# A minibinder against a Streptomyces HPt domain-containing protein

The starting design was a 63-residue minibinder set against a largely helical face of an HPt domain-containing protein from Streptomyces.

Target sequence: MHDPTPYAIHLADSIAIQLGQLSELLAQASPQQAAQILGQVLDLDDGILGRITGLMSTGSRFAKTHSERGILPPAVWLAVGRAANELDAVGRDLDEHVGTLRALAEAPVSTRSASPAPVASALVVRRRR

Starting binder: MSRRERLHAEFVQDNIDQLDYLREQLRKLAETEDEEERAEIEELIAEILDAVAFYPEVIAYLQ

Predicted complex (target, then binder):
């Protein structure tokens, strides 16, 4: 009998480690890079937050089915379902800011003051208009 | 239909199912006289009310 449970546990551990690594990368990122990373994280279709929300929804359906069979307490179904609802609400609220993140991720490098040249550029610093 | 749209439909259905479960518990409460059993049912009702999200489609189901 093939049991996929050890693989699934390894997968969960690997995801947790990679999330930690992503957090470290985000902490060291430039503003444009951070906006790009966050935009990917928050993507409702393909992003991490949406995937976690879907995982909780799947867990809630599992808990519902097994509570109907008397195997799990209904409280598990309700707790996981609440978590899924709350994560969905957070994801939708954050989605309102994805456009701002995209704009920052695409901002031209030339908008930054990179030149060691004299600062008269505050006046003429609209060096691109 | 996007993954997001399918997921939303699943959330709506999950919350409708929780409301159906609430209705079942309210019916049981009306039929139950034992005080300990009533207290357990009342606690479960409170848990359902804490869990349900009122998406517009869920609200429409209540109408």
């Amino acid at each position: 009998m093939h049991d996929p449970t050890p693989y699934a546990i390894h997968l969960a551990d690997s995801i947790a480690i990679q999330l930690g690594q992503l957090s470290e990368l985000l902490a060291q990122a430039s503003p444009q890079q951070a906006a790009q990373i966050l935009g990917q994280v928050l993507d409702l279709d393909d992003g991490i937050l949406g995937r976690i929300t879907g995982l909780m929804s799947t867990g809630s359906r599992f808990a519902k089915t097994h509570s109907e069979r008397g195997i799990l307490p209904p409280a598990v179904w309700l707790a996981v379902g609440r978590a899924a609802n709350e994560l969905d609400a957070v994801g939708r609220d954050l989605d309102e800011h994805v456009g701002t993140l995209r704009a920052l991720a695409e901002a031209p490098v030339s908008t930054r003051s990179a030149s060691p040249a004299p600062v008269a550029s505050a006046l003429v610093v609209r060096r691109r208009r | 239909m996007s993954r997001r749209e399918r997921l939303h439909a699943e959330f709506v259905q999950d919350n409708i199912d929780q409301l159906d479960y609430l209705r079942e518990q309210l019916r049981k409460l009306a039929e139950t006289e034992d005080e300990e059993e009533r207290a357990e049912i009342e606690e479960l009702i409170a848990e359902i009310l804490d869990a349900v999200a009122f998406y517009p489609e869920v609200i429409a189901y209540l109408q």

No binding was measured, and all structures and outcomes described here were computed.

The binder's first helix supplied most of the interface. Its Arg3 and Arg4 lay against the target loop around Asp45, while Glu10, Asp14 and Asn15 made polar contacts with target Arg61, Ser57 and Asn85, respectively. Farther along, Gln18 and Tyr21 met a hydrophobic patch formed by target Pro74, Trp77 and Leu78. The second helix and the following loop added contacts with target Leu78, Asn85 and Asp88.

## Step 1: I48V

I48V had essentially no effect on predicted binding. On the binder's second helix, valine rested against target Leu78 as isoleucine had, suggesting that the extra carbon contributed little. The starting design remained the running best.

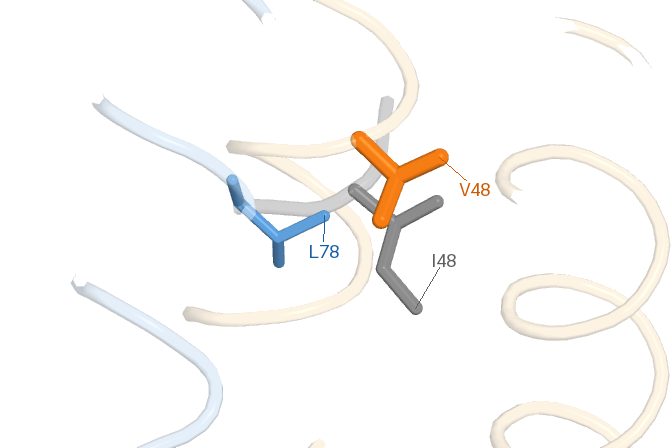
I48V beside target Leu78, with the old side chain in gray, the new one in orange and target residues in blue. In every panel, a dashed line is a polar contact in that particular model; the text counts only contacts that most of the models share.

## Step 2: Q18M

Predicted binding strength for the Q18M variant was far higher than for the running best. Methionine kept glutamine's contacts with target Trp77 and Leu78 and also reached Gly81. A flexible, nonpolar side chain probably suited this patch, where glycine leaves room for a close approach. Elsewhere, binder Asp14 gained a salt bridge to target Arg61. Q18M was carried forward.

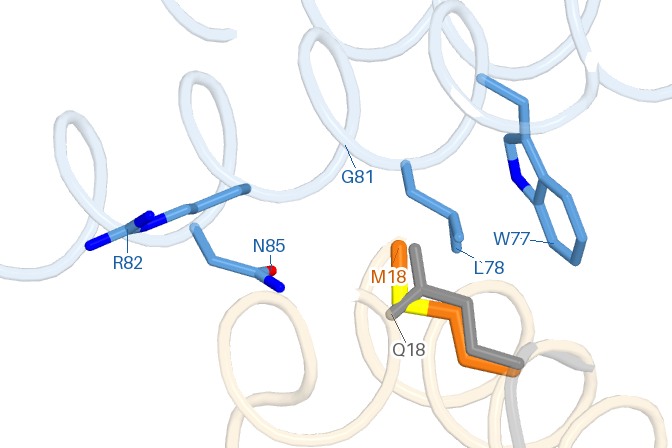
Q18M among target Trp77, Leu78, Gly81, Arg82 and Asn85.

## Step 3: N15Q

The binder with N15Q was a much weaker predicted hit than the running best. Asparagine had hydrogen-bonded to target Asn85, which glutamine only grazed, and binder His8 and Asp14 lost their bonds to target Arg92 and Ser57. The added methylene seems to have carried the same amide out of bonding position.

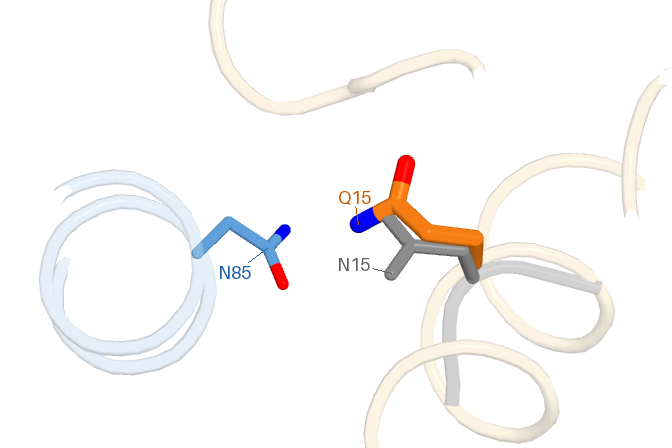
N15Q opposite target Asn85.

## Step 4: D50L

The D50L mutant looked like a wash in the predictions. Aspartate and leucine alike only brushed target Arg82 from the second helix, so the negative charge apparently mattered little there. Asp50 stayed in the binder.

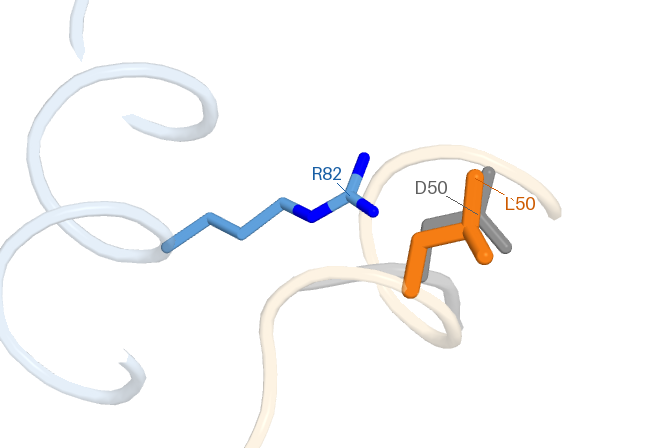
D50L near target Arg82.

## Step 5: E10Q/Y21F

E10Q/Y21F improved predicted binding. Binder Gln10 gave up glutamate's salt bridge to target Arg61 but stayed against that residue, forming a backbone hydrogen bond with it and another hydrogen bond with target Ser57. Binder Phe21 met target Pro74 and Trp77 just as tyrosine had. Either the new bonds or the less polar ring could have helped, and both substitutions were carried forward.

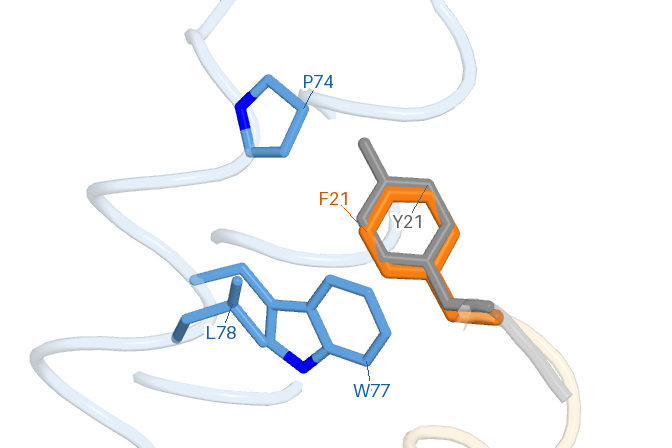
Y21F beside target Pro74, Trp77 and Leu78.

## Step 6: F21V

Modelled binding strength for the F21V variant was lower than for the running best. Valine still touched target Trp77 but no longer reached Pro74. Hydrophobic character alone appeared insufficient, since both aromatic residues at this position had spanned a surface that the small, branched side chain could not.

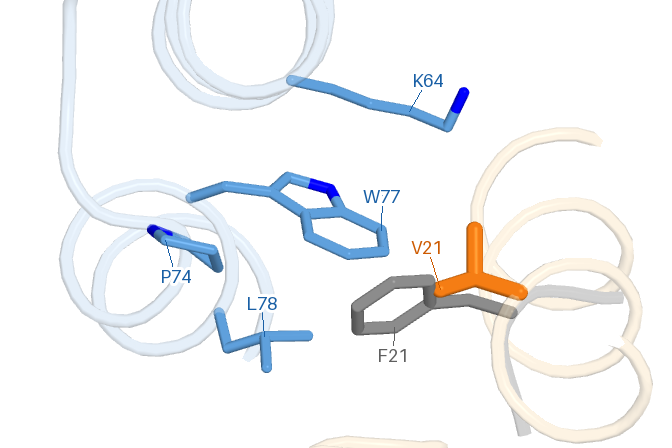
F21V with target Lys64, Pro74, Trp77 and Leu78.

## Step 7: D50N/V52Y

With D50N/V52Y, the binder was predicted to be a far weaker hit than the running best. Its Asn50 settled against target Arg82, while Tyr52 in the loop lost valine's faint contact with target Asn85 and found no stable partner. Binder Arg4 also lost a salt bridge to target Asp45. The earlier tolerance of leucine at position 50 casts suspicion on the bulky tyrosine, but the contacts did not explain so large a drop.

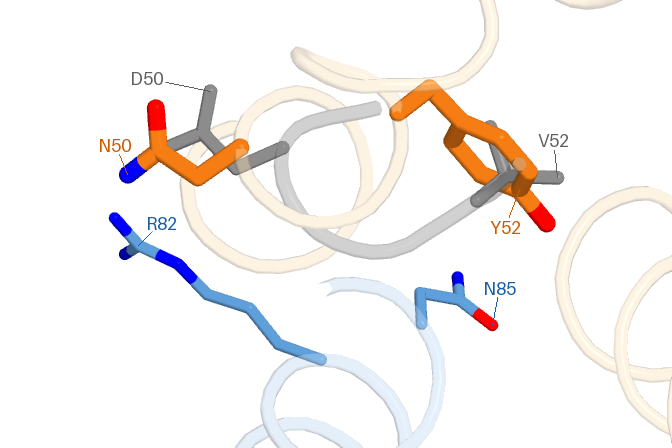
D50N/V52Y near target Arg82 and Asn85.

## Step 8: M18H

As modelled, the M18H mutant looked like a step backward. Histidine held on to target Trp77 but lost Leu78 and Gly81, and a new salt bridge from binder Asp50 to target Arg82 did not compensate. Like glutamine before it, the polar ring was probably a poorer match for the patch than methionine.

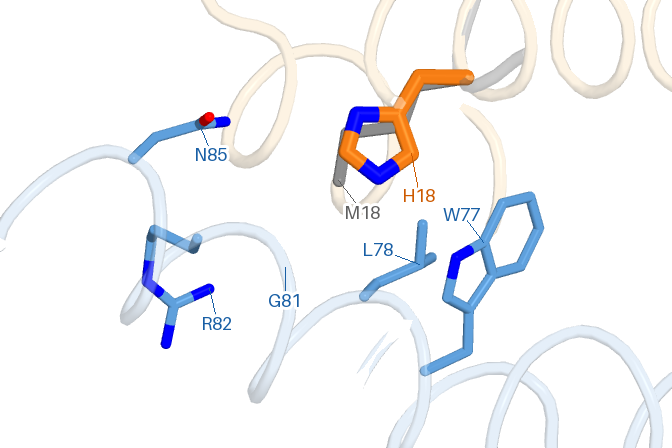
M18H among target Trp77, Leu78, Gly81, Arg82 and Asn85.

## Step 9: E47Q/Y55F

E47Q/Y55F greatly weakened predicted binding. On the binder's second helix, Gln47 leaned more fully on target Leu78 than glutamate had. In the loop, Phe55 lacked the hydroxyl needed to bond to target Asp88 and kept no lasting contact, while binder Ala53 parted from target Asn85. Loss of a loop anchor is a plausible cause, although neither substitution was tried alone.

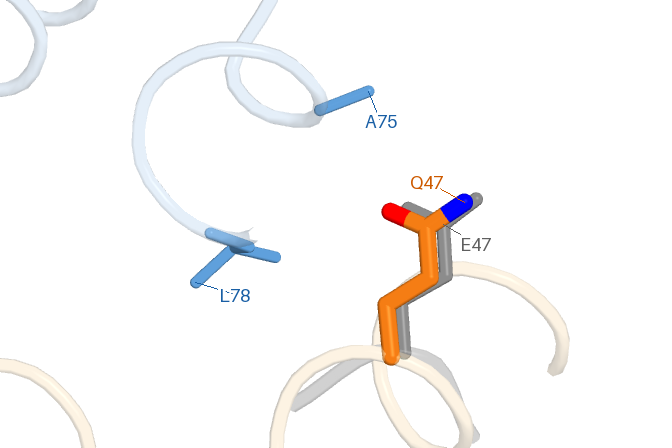
E47Q beside target Ala75 and Leu78.

## Step 10: F11I

Computed binding strength for the F11I variant was higher than for the running best. In the first helix, phenylalanine had touched target Thr53, Ser57, Ala84 and Asp88, whereas isoleucine kept only Asp88. Binder Leu7 now reached target Thr53. The smaller side chain may have let the helix seat more comfortably, though the contacts alone did not explain the gain. F11I was carried forward.

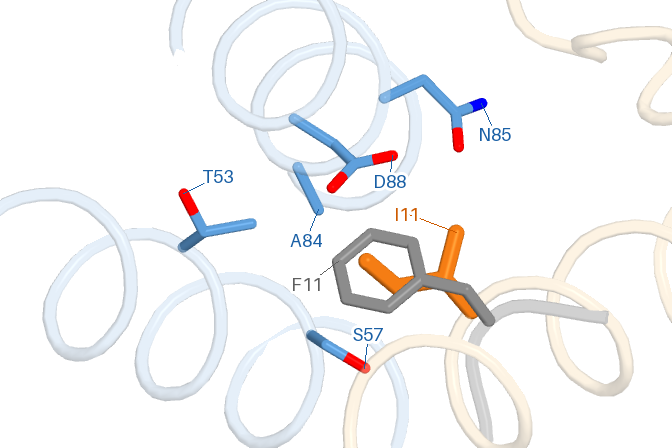
F11I facing target Thr53, Ser57, Ala84, Asn85 and Asp88.

## Step 11: Q10N/D14T

The binder carrying Q10N/D14T was a weaker predicted hit than the running best. Its Asn10 still lay against target Arg61 but made none of glutamine's hydrogen bonds. Threonine at position 14 lost aspartate's bond to target Ser57 and its salt bridge to Arg61. Together, the substitutions appeared to undo the polar network at the middle of the helix.

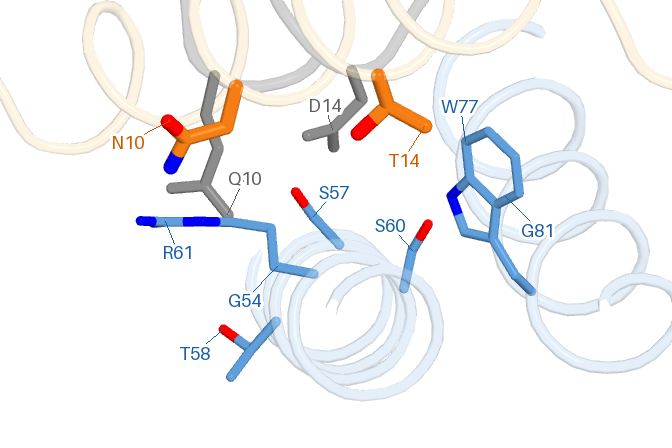
Q10N/D14T with target residues including Ser57, Ser60, Arg61 and Trp77.

## Step 12: Q10M/D14P

The Q10M/D14P mutant looked like a large setback in the predictions. Methionine lay against target Gly54 and proline against Ser60, and the polar links from these positions to target Ser57 and Arg61 disappeared. Proline, which lacks a backbone amide hydrogen, may also have distorted the first helix, but its share of the loss could not be separated.

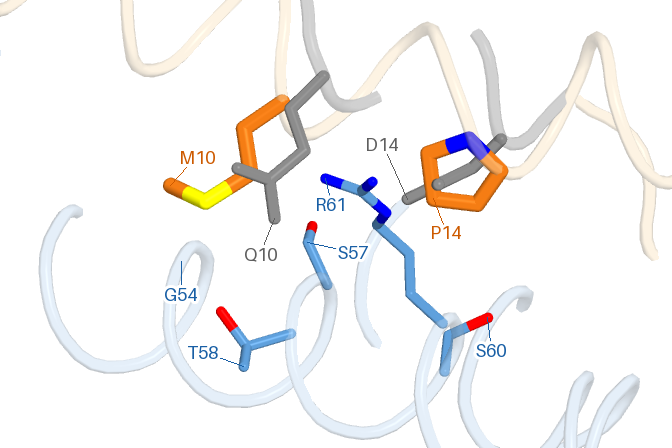
Q10M/D14P opposite target Gly54, Ser57, Thr58, Ser60 and Arg61.

## Step 13: Q10G/I11N

Q10G/I11N weakened modelled binding. Glycine surrendered glutamine's hydrogen bonds and scarcely met target Arg61. Binder Asn11 exchanged isoleucine's contact with target Asp88 for a hydrogen bond to Asn85. The new bond apparently did not cover the losses, and both incoming residues are also poorer helix formers than those they replaced.

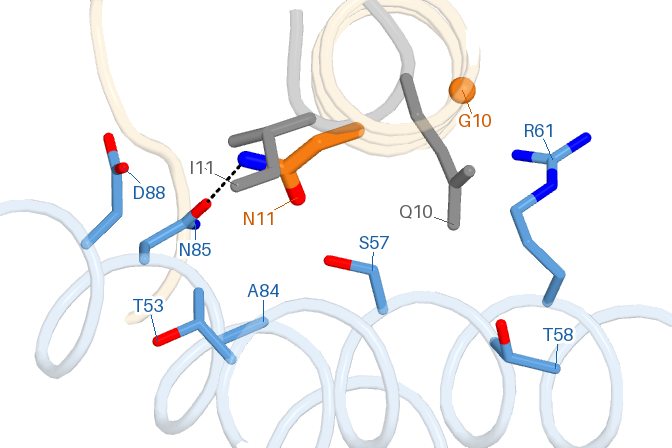
Q10G/I11N with target residues including Ser57, Arg61, Asn85 and Asp88.

## Step 14: N15L

Expected binding strength for the N15L variant was far lower than for the running best. Leucine resembles asparagine in size, but its side chain cannot hydrogen-bond, and it lost target Asn85 without finding another partner. Binder Asp14 again let go of target Ser57. Taken with N15Q, this suggested that position 15 needed both a polar group and a particular reach.

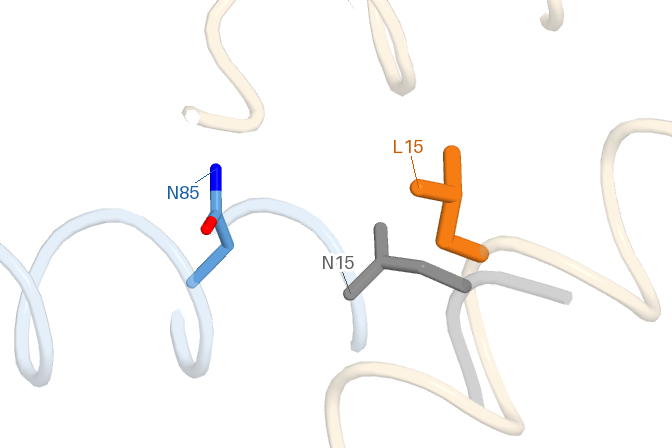
N15L opposite target Asn85.

## Step 15: D14N

The binder with D14N was predicted to be a hit comparable to the running best. Asparagine gave up the salt bridge to target Arg61 and the bond to Ser57, hydrogen-bonding instead to target Ser60 and Trp77. The charge thus seemed dispensable when other polar contacts took its place. The running best kept Asp14.

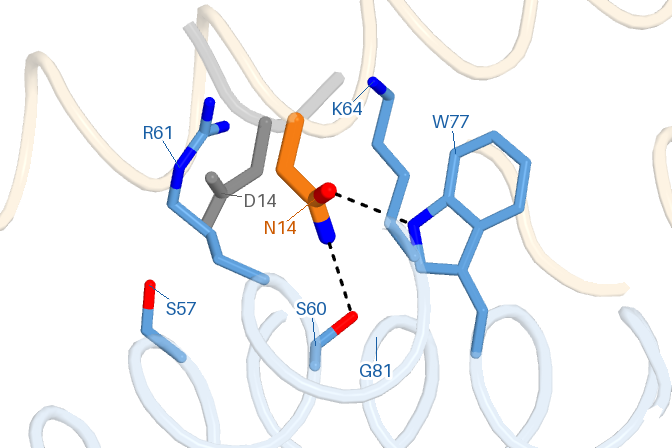
D14N with target residues including Ser57, Ser60, Arg61 and Trp77.

## Step 16: R4W

In the computed comparison, the R4W mutant looked like a wash. Near the start of the first helix, arginine had touched target Leu44 and Asp45 while lying close to the like-charged Arg92. Tryptophan rested on target Leu44 and Arg92 and made a backbone hydrogen bond with Asp45. Removing the possible repulsion brought no evident benefit, and binder Arg4 was retained.

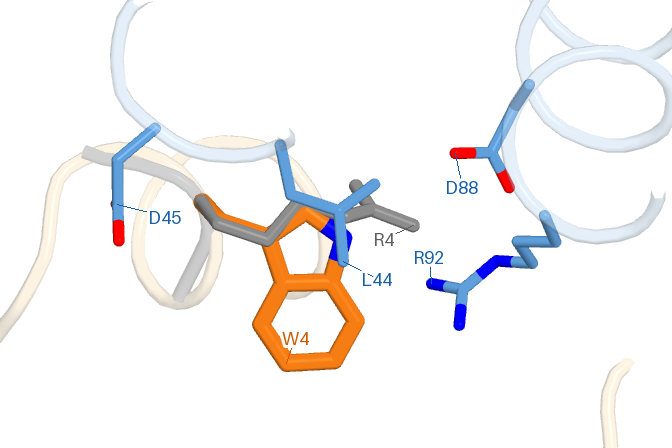
R4W among target Leu44, Asp45, Asp88 and Arg92.

## Step 17: D14Q/N15D

D14Q/N15D sharply weakened predicted binding. Binder Gln14 only skimmed target Ser57 and Ser60, with no salt bridge to Arg61, and binder Gln10 lost its hydrogen bonds. Aspartate at position 15 still bonded to target Asn85, so that bond alone was not enough. The longer side chain at 14, the new charge at 15, or both may have been responsible.

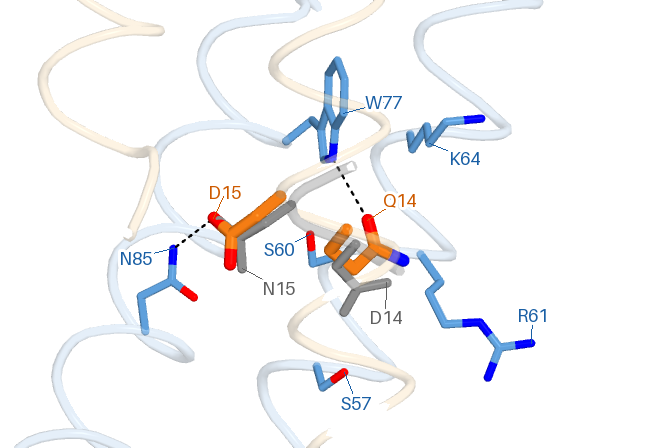
D14Q/N15D with target residues including Ser57, Ser60, Arg61 and Asn85.

## The final design and the target's preferences

The overall best design carried E10Q/F11I/Q18M/Y21F. It ranked far above the start, and its interface was predicted with confidence.

Final binder: MSRRERLHAQIVQDNIDMLDFLREQLRKLAETEDEEERAEIEELIAEILDAVAFYPEVIAYLQ

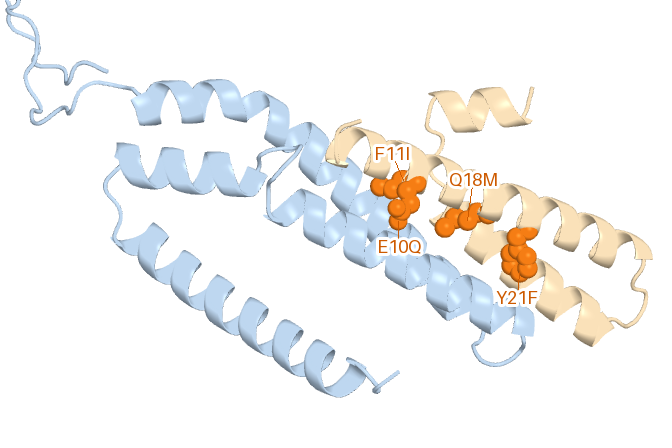
The final complex, with the target in pale blue, the binder in pale orange and the E10Q/F11I/Q18M/Y21F side chains as orange spheres.

The predictions favored a first helix that matched hydrophobic and polar regions in turn. Over target Pro74, Trp77, Leu78 and Gly81, they preferred flexible, nonpolar methionine at binder position 18 and an aromatic ring at 21. Opposite target Asn85, they strongly preferred asparagine at 15. Around target Ser57, Ser60 and Arg61, they favored hydrogen-bonding side chains, with aspartate or asparagine at 14 and, on the evidence of paired substitutions only, glutamine at 10. Isoleucine outranked phenylalanine at 11 despite touching less of the target, while positions 4, 48 and 50 tolerated the single substitutions tried.

The predictions disfavored a longer or nonpolar residue at binder position 15, a polar one at 18 and a small one at 21. Less directly, the paired substitutions argued against proline or glycine in the first helix, added bulk at 52, and removal of the binder's Tyr55 hydroxyl opposite target Asp88.